Point mutations in a minibinder against a PIN domain-containing protein

The target was a PIN domain-containing protein from Pseudomonadota, or possibly one domain of it: MNAPLFVDTGVLLSSVDDRDPVRQSRAREWLALCWNTRRGRISSQVLNELYHNAVACFPGPQTLHLVRAQVRRLRVWQPPHLDAYVVDGAWDLQDRYGLSYWNALIVASAHQQGCRHVLGDVLPHGQRYDAVRAVNPFLLAPDELESLE

The starting design was a minibinder of 93 residues: MKDYKPITFKELVDFAEELANEYDLDEDMDEEEVLDAVDRLLDEAAEEFVRIKNGLDPDDEEELADIEYLVAGYQNVDVWNEVLKIVRKKLGR

Folding the sequences together gives this model.
């Protein structure tokens, strides 16, 4: 089994955003890989960000209902809470790489879960943060992941 | 991971429609109750179809976890919206 893939919030948001069908389709391809191979990982931070941003960007009772259902379903990925080890790791990443705190927490949680990659478009594509490499899913298709390694 | 038989979104929606025919939906449901019914119908349809298609035993703890994972993986907005259309049609709304 290949190493797990940490899924950042933007991938989840793009997968339900009908306003950008090209990004939506690509996000869905990556999520399909994650679901089918059981390689997908997230944290409680990602779920909170998903809910907050989806409600802000797509307001309405149907959106509220859909996003809450999606958050509930993603619990099968067993997202960890942000513990003291992840927080300490995030501070170390901030010091060494100049990451924002919230991005540092994402990378620290990916490390804690043994991920080799973080899927998202807020970190520079291809940048390494120790054992974790940022992958922009909108620049790389899932079948191209092995070529990046 | 064990090889599980895939289902298509169409198969899932068709099965949800069959289940909806057996539901006694209250015509006085408010919008929130309609959305809750859609969630419940989709969950029940996905769970039953995945279980039957793969011969899984929900009393087996490992197989129950697999059922839950597969059911969660079939959640998407397109399927949910199709099930919403089914529920609204049954309610005449």
């Amino acid at each position: 089994m290949n190493a797990p893939l940490f899924v950042d919030t933007g991938v989840l948001l793009s997968s339900v955003d009908d306003r950008d069908p090209v990004r939506q389709s690509r996000a869905r391809e990556w999520l399909a890989l994650c679901w089918n191979t059981r390689r997908g990982r997230i944290s409680s931070q990602v779920l909170n960000e998903l809910y907050h941003n989806a409600v802000a960007c797509f307001p309405g009772p149907q959106t509220l209902h859909l996003v809450r259902a999606q958050v509930r379903r993603l619990r099968v990925w067993q997202p960890p809470h942000l513990d003291a080890y992840v927080v300490d790791g995030a501070w170390d990443l901030q010091d060494r790489y100049g990451l924002s705190y919230w991005n540092a927490l994402i990378v620290a949680s990916a490390h804690q879960q043994g991920c080799r990659h973080v899927l998202g478009d807020v970190l520079p594509h291809g940048q390494r943060y120790d054992a974790v490499r940022a992958v922009n899913p909108f620049l790389l298709a899932p079948d191209e992941l092995e070529s990046l390694e | 991971m064990k090889d599980y038989k895939p289902i298509t979104f169409k198969e899932l929606v068709d099965f949800a429609e069959e289940l909806a025919n057996e539901y006694d939906l209250d015509e006085d449901m408010d919008e929130e109750e309609v959305l809750d019914a859609v969630d419940r119908l989709l969950d029940e349809a996905a769970e039953e179809f995945v279980r039957i298609k793969n011969g899984l035993d929900p009393d087996d703890e490992e197989e129950l976890a697999d059922i839950e994972y597969l059911v969660a993986g079939y959640q998407n907005v397109d399927v949910w919206n199709e099930v919403l259309k089914i529920v609204r049609k049954k309610l005449g709304r």

The site was almost entirely helical. At one patch, Y69 and A72 from the binder's third helix lay against target W35 and V76, while binder D66 formed a salt bridge with R38 in a target loop. At another, binder L35 and D39 from the second helix and W80 from the fourth gathered around target H65. In addition, binder Q75 leaned on target R73, binder V77 touched target V16, and binder D78 paired with target R28.

All the structures and verdicts on binding described here were predicted by computer, and none was measured. Each step made one mutation in the incumbent, the best design up to that point, and was ranked against it. Mutations always refer to the binder.

Step 1, L42Y, ranked about level with the starting design and was not kept. Neither the leucine nor the tyrosine at this position in the second helix made steady contact with the target, so the larger ring and its hydroxyl had no partner there. Elsewhere, a backbone hydrogen bond between binder L35 and target H65 disappeared at no evident cost.

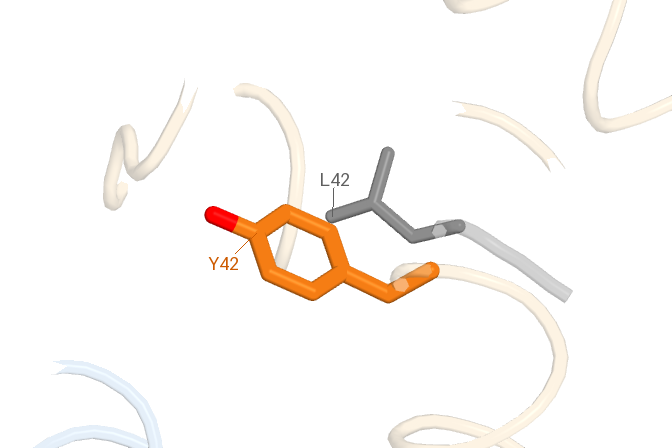
L42Y is shown with the old side chain in gray and the new one in orange; target residues, blue in close-ups, are too distant to be drawn here. In every panel, a dashed line is a polar contact in that particular model; the text counts only contacts that most of the models share.

In step 2, N76S ranked higher and became the incumbent. The asparagine, in the loop between the third and fourth helices, had no lasting contact with the target, and the serine only grazed target Q70 and R73. More changed around it. Binder A72 and G73 gained backbone hydrogen bonds to target R73, binder Q75 stopped packing against that arginine, and binder E31 settled against target P61. The smaller side chain may have helped indirectly, by letting the neighbouring backbone sit better against the arginine.

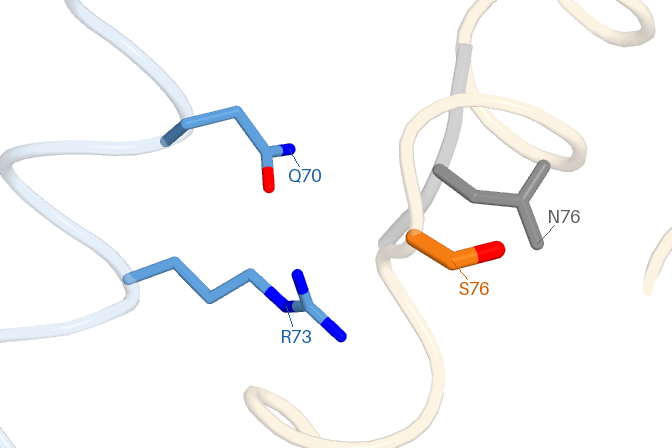
N76S is shown with target Q70 and R73.

Step 3 made A72Y, which ranked far lower than the incumbent. The alanine, in the third helix, had nestled against target W35, R73 and V76, with a backbone hydrogen bond to the arginine. With tyrosine there, the binder could not be placed on the target with confidence. The likely reason was that a space suited to a methyl group had no room for an aromatic ring. The alanine stayed.

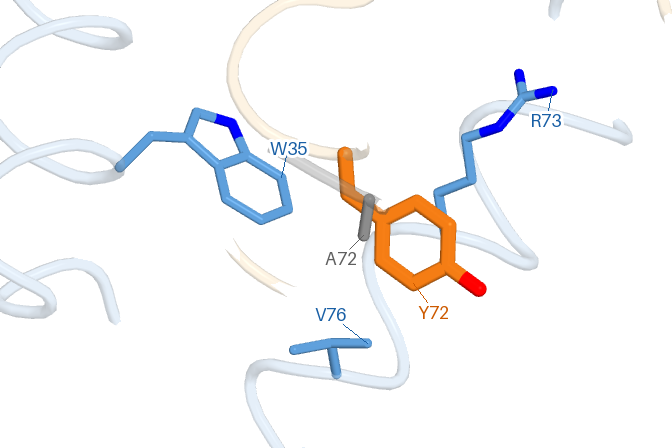
A72Y is shown with target W35, R73 and V76.

R40K, in step 4, left the ranking essentially unchanged and was set aside. It exchanged one positive side chain for another in the second helix, and neither engaged the target steadily. Binder E31 lost its packing against target P61, which suggested that this contact counted for little.

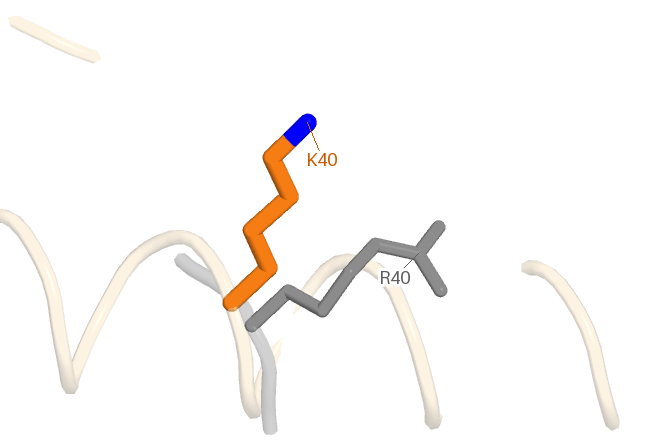
R40K is shown, with no target residue near enough to draw.

With W80H in step 5, the design ranked far lower, and the tryptophan was retained. From the fourth helix it had spread across target Q62, H65 and L66, whereas the histidine reached only L66. Backbone hydrogen bonds were also lost, from binder A72 and G73 to target R73 and from binder Q75 to target Q70, although binder Q75 regained its packing against target R73. Histidine is smaller and more polar than tryptophan, and it probably covered too little of this surface to keep the adjoining interface seated.

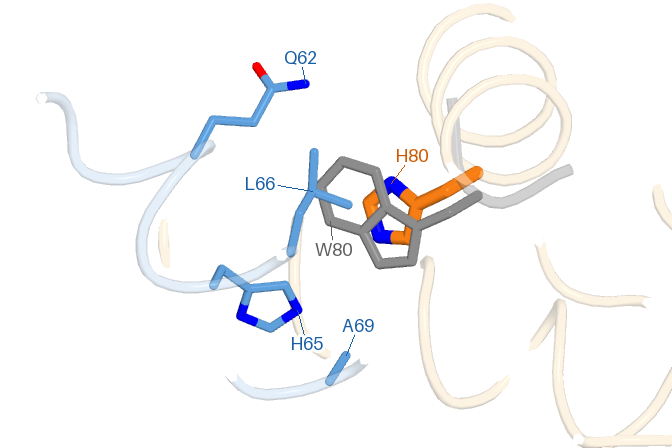
W80H is shown with target Q62, H65, L66 and A69.

Step 6 introduced G73K, and the variant ranked far higher, taking over as incumbent with N76S still in place. The glycine in the third helix had offered only a backbone hydrogen bond to target R73. The lysine preserved that bond, lay against target W35 and hydrogen-bonded to target N36, while binder E31 slipped away from target P61. Lysine seemed well suited to this spot, since its hydrocarbon stem can rest on an aromatic ring while its amino group reaches a polar partner. Replacing glycine may also have steadied the helix.

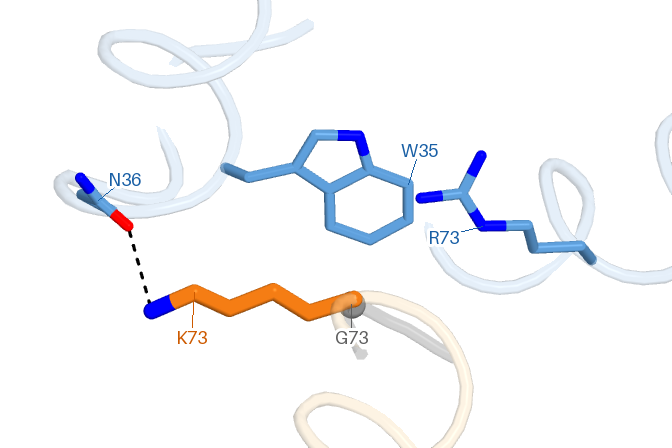
G73K is shown with target W35, N36 and R73.

In step 7, K73L ranked far below the incumbent, so the lysine remained. The leucine held on to none of the lysine's interactions with target W35, N36 and R73, and the binder shifted on the target. Leucine is hydrophobic and favors helices, so those properties alone were unlikely to explain the lysine's advantage over glycine. The longer reach and the polar tip appeared to matter.

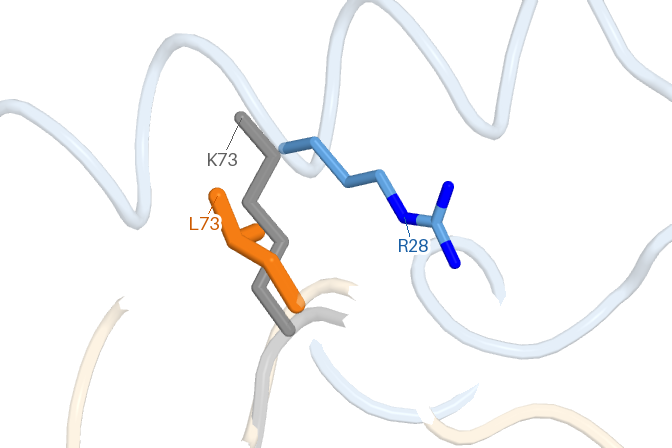
K73L is shown with target R28, with the old binder laid onto the new pose.

I7V, in step 8, made no real difference to the ranking and was not carried forward. It trimmed a carbon from a loop residue near the binder's N terminus, which had no steady contact with the target in either form.

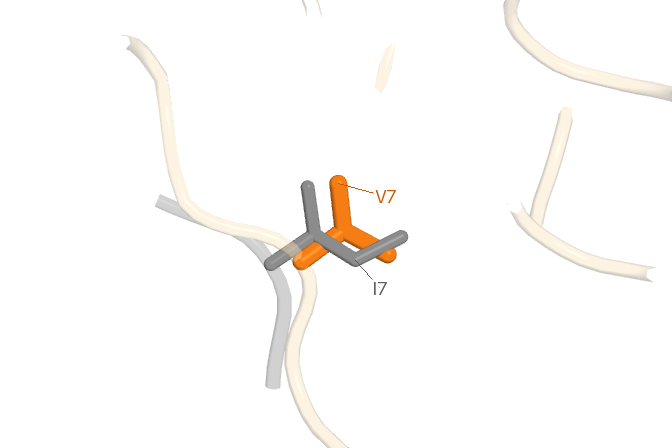
I7V is shown, with no target residue within drawing range.

Step 9 tried E68K, which ranked alongside the incumbent without displacing it. Glutamate and lysine at this position in the third helix each just brushed target V76. That a full reversal of charge mattered so little suggested that the residue sat at the rim of the interface, with no important charged partner.

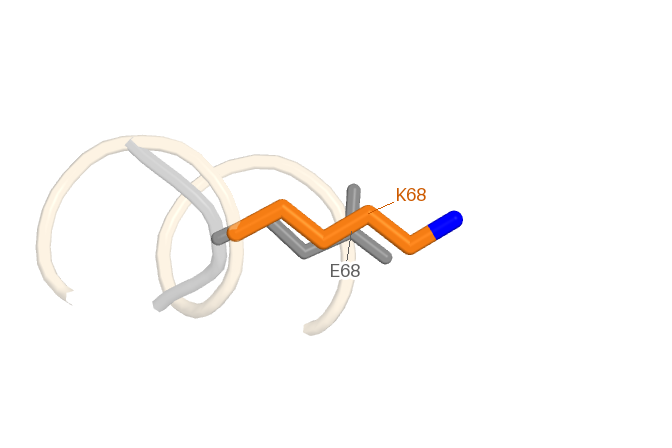
E68K is shown, with no target residue close enough to appear.

The ranking also held steady for D3N in step 10, and the aspartate stayed. The mutation removed a negative charge from the binder's N-terminal loop while keeping much the same shape. Neither side chain had a consistent partner on the target.

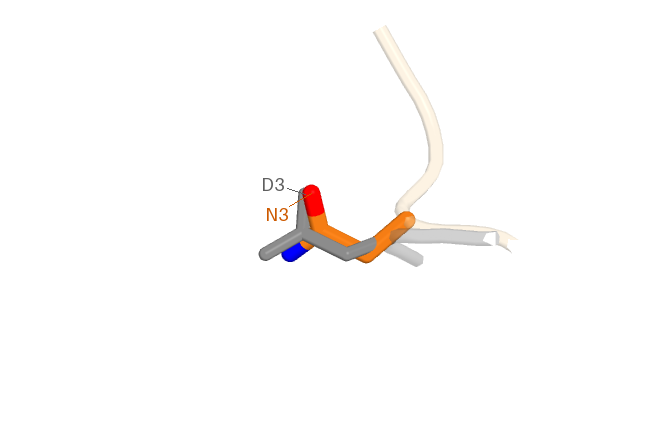
D3N is shown, with no target residue near enough to include.

Step 11 made L42Y again, and this time it ranked higher and joined N76S and G73K in the incumbent. The leucine had still made no steady contact, but the tyrosine now rested against target A69 and hydrogen-bonded to target Q70. Binder Q75 also resumed packing against target R73. Tyrosine reaches further than leucine and offers both a ring for packing and a hydroxyl for a polar neighbour. The only sequence differences from step 1 were N76S and G73K, so one or both had presumably positioned the binder to bring those target residues within reach.

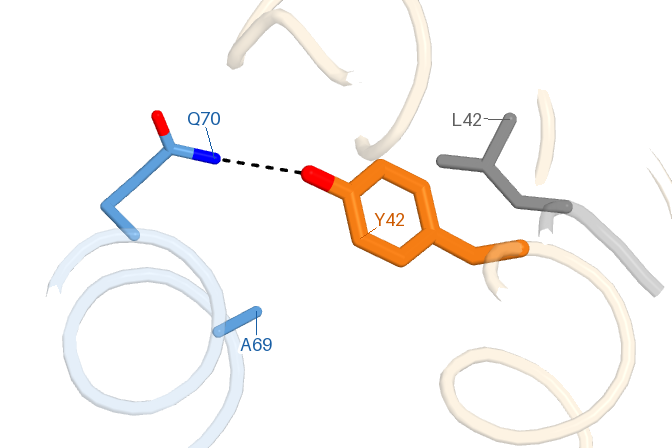
L42Y is shown with target A69 and Q70.

A72S, in step 12, ranked far lower and was discarded. Where the alanine had fitted against target W35, R73 and V76, the serine variant gave no reliable arrangement of the complex. Serine is only slightly larger than alanine, so bulk alone was a poor explanation, and the cost of burying a hydroxyl in largely nonpolar surroundings was a more plausible one. Taken with A72Y, this implied that the position needed a side chain both small and nonpolar.

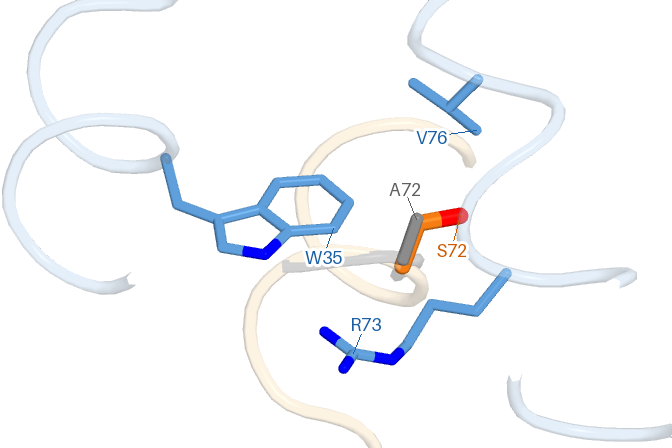
A72S is shown with target W35, R73 and V76.

In step 13, E31L ranked about the same as the incumbent and was not adopted. The glutamate in the second helix had only skimmed target P61, and the leucine packed against it. A hydrophobic side chain is a reasonable partner for a proline ring, but the added contact brought no clear benefit.

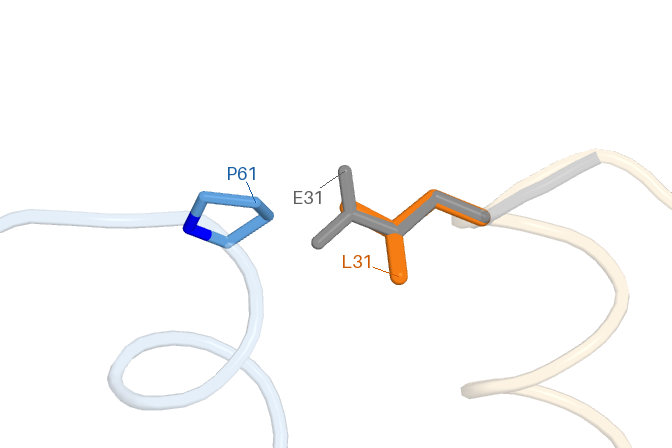
E31L is shown with target P61.

Step 14, E31R, likewise came out level, leaving the glutamate in place. The arginine also turned the glancing contact with target P61 into packing. With acidic, hydrophobic and basic residues all ranking alike, binder position 31 appeared to be a tolerant spot at the edge of the site.

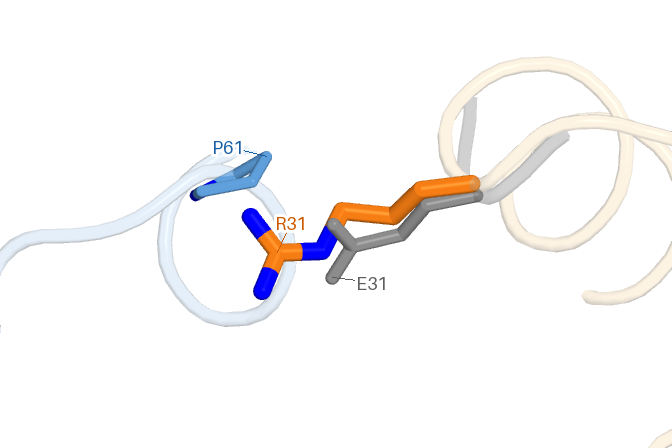
E31R is shown with target P61.

With S76Q in step 15, the design ranked lower, and the serine was kept. The serine's light touch on target Q70 and R73 was lost, and the glutamine found no steady contact in its place. Such faint contacts hardly explained the drop by themselves. Serine had now outranked both asparagine and glutamine, however, which fitted the idea that this binder loop sat best with a small residue.

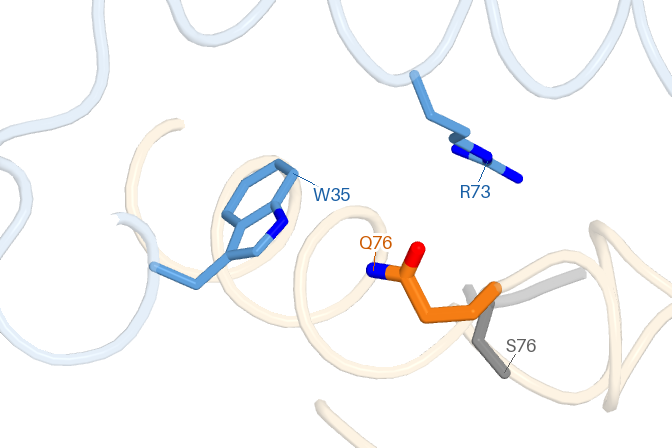
S76Q is shown with target W35 and R73.

D36E, in step 16, ranked neither clearly higher nor lower, and the incumbent stood. The mutation lengthened an acidic side chain in the second helix by one methylene group. Both versions made only marginal contact with target H65, so the extra reach added no new interaction.

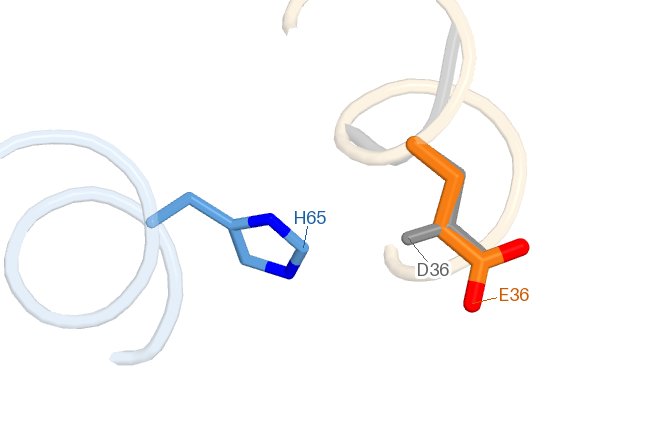
D36E is shown with target H65.

Step 17 made Y69K, which ranked far lower and was rejected. The tyrosine in the third helix had packed against target W35, R38 and V76 and hydrogen-bonded to the backbone of target W35. With lysine, the binder's position on the target became uncertain. Lysine lacks the broad, flat ring that probably supported this packing, and it may also have brought a positive charge unfavorably close to target R38.

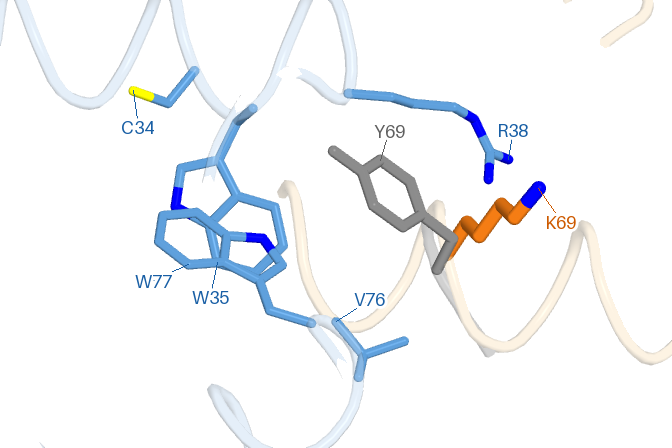
Y69K is shown with target C34, W35, R38, V76 and W77, with the variant laid onto the earlier design's pose.

The best design overall was the incumbent from step 11, which carried L42Y, G73K and N76S. It ranked far higher than the starting design, and its interface was predicted with confidence. Its sequence was: MKDYKPITFKELVDFAEELANEYDLDEDMDEEEVLDAVDRLYDEAAEEFVRIKNGLDPDDEEELADIEYLVAKYQSVDVWNEVLKIVRKKLGR

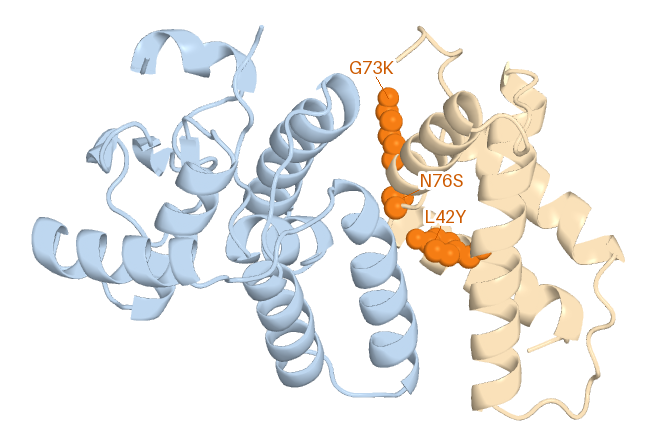
The whole final complex is shown with the target in pale blue, the binder in pale orange and the side chains that differ from the start as orange spheres.

Against this target, the predictions favored a binder that fitted closely around target W35 and its neighbours, using three positions in the third helix. Binder position 69 was best served by tyrosine, with a ring against target W35, R38 and V76 and a hydrogen bond to the target backbone. Binder position 72 called for the small, nonpolar alanine. At binder position 73, the long, polar-tipped lysine, which lay on target W35 and reached target N36, ranked far above glycine or leucine.

Along the target helix running from Q62 to R73, the predictions favored a large aromatic residue at binder position 80, where tryptophan covered target Q62, H65 and L66. They also favored a small serine at binder position 76, which came with nearby backbone hydrogen bonds to target R73. Tyrosine at binder position 42 added contacts with target A69 and Q70, but helped only in the design that already had S76 and K73. The salt bridges from binder D66 and D78 to target R38 and R28, respectively, were present in both the starting and final designs, though no mutation tested their worth.

The changes to avoid, for predicted binding, were bulk or polarity at binder position 72, lysine in place of the ring at 69, leucine or glycine at 73, the smaller histidine at 80, and amide side chains at 76. The substitutions tried at binder positions 3, 7, 31, 36, 40 and 68, which had at most a peripheral role in the interface, made little difference.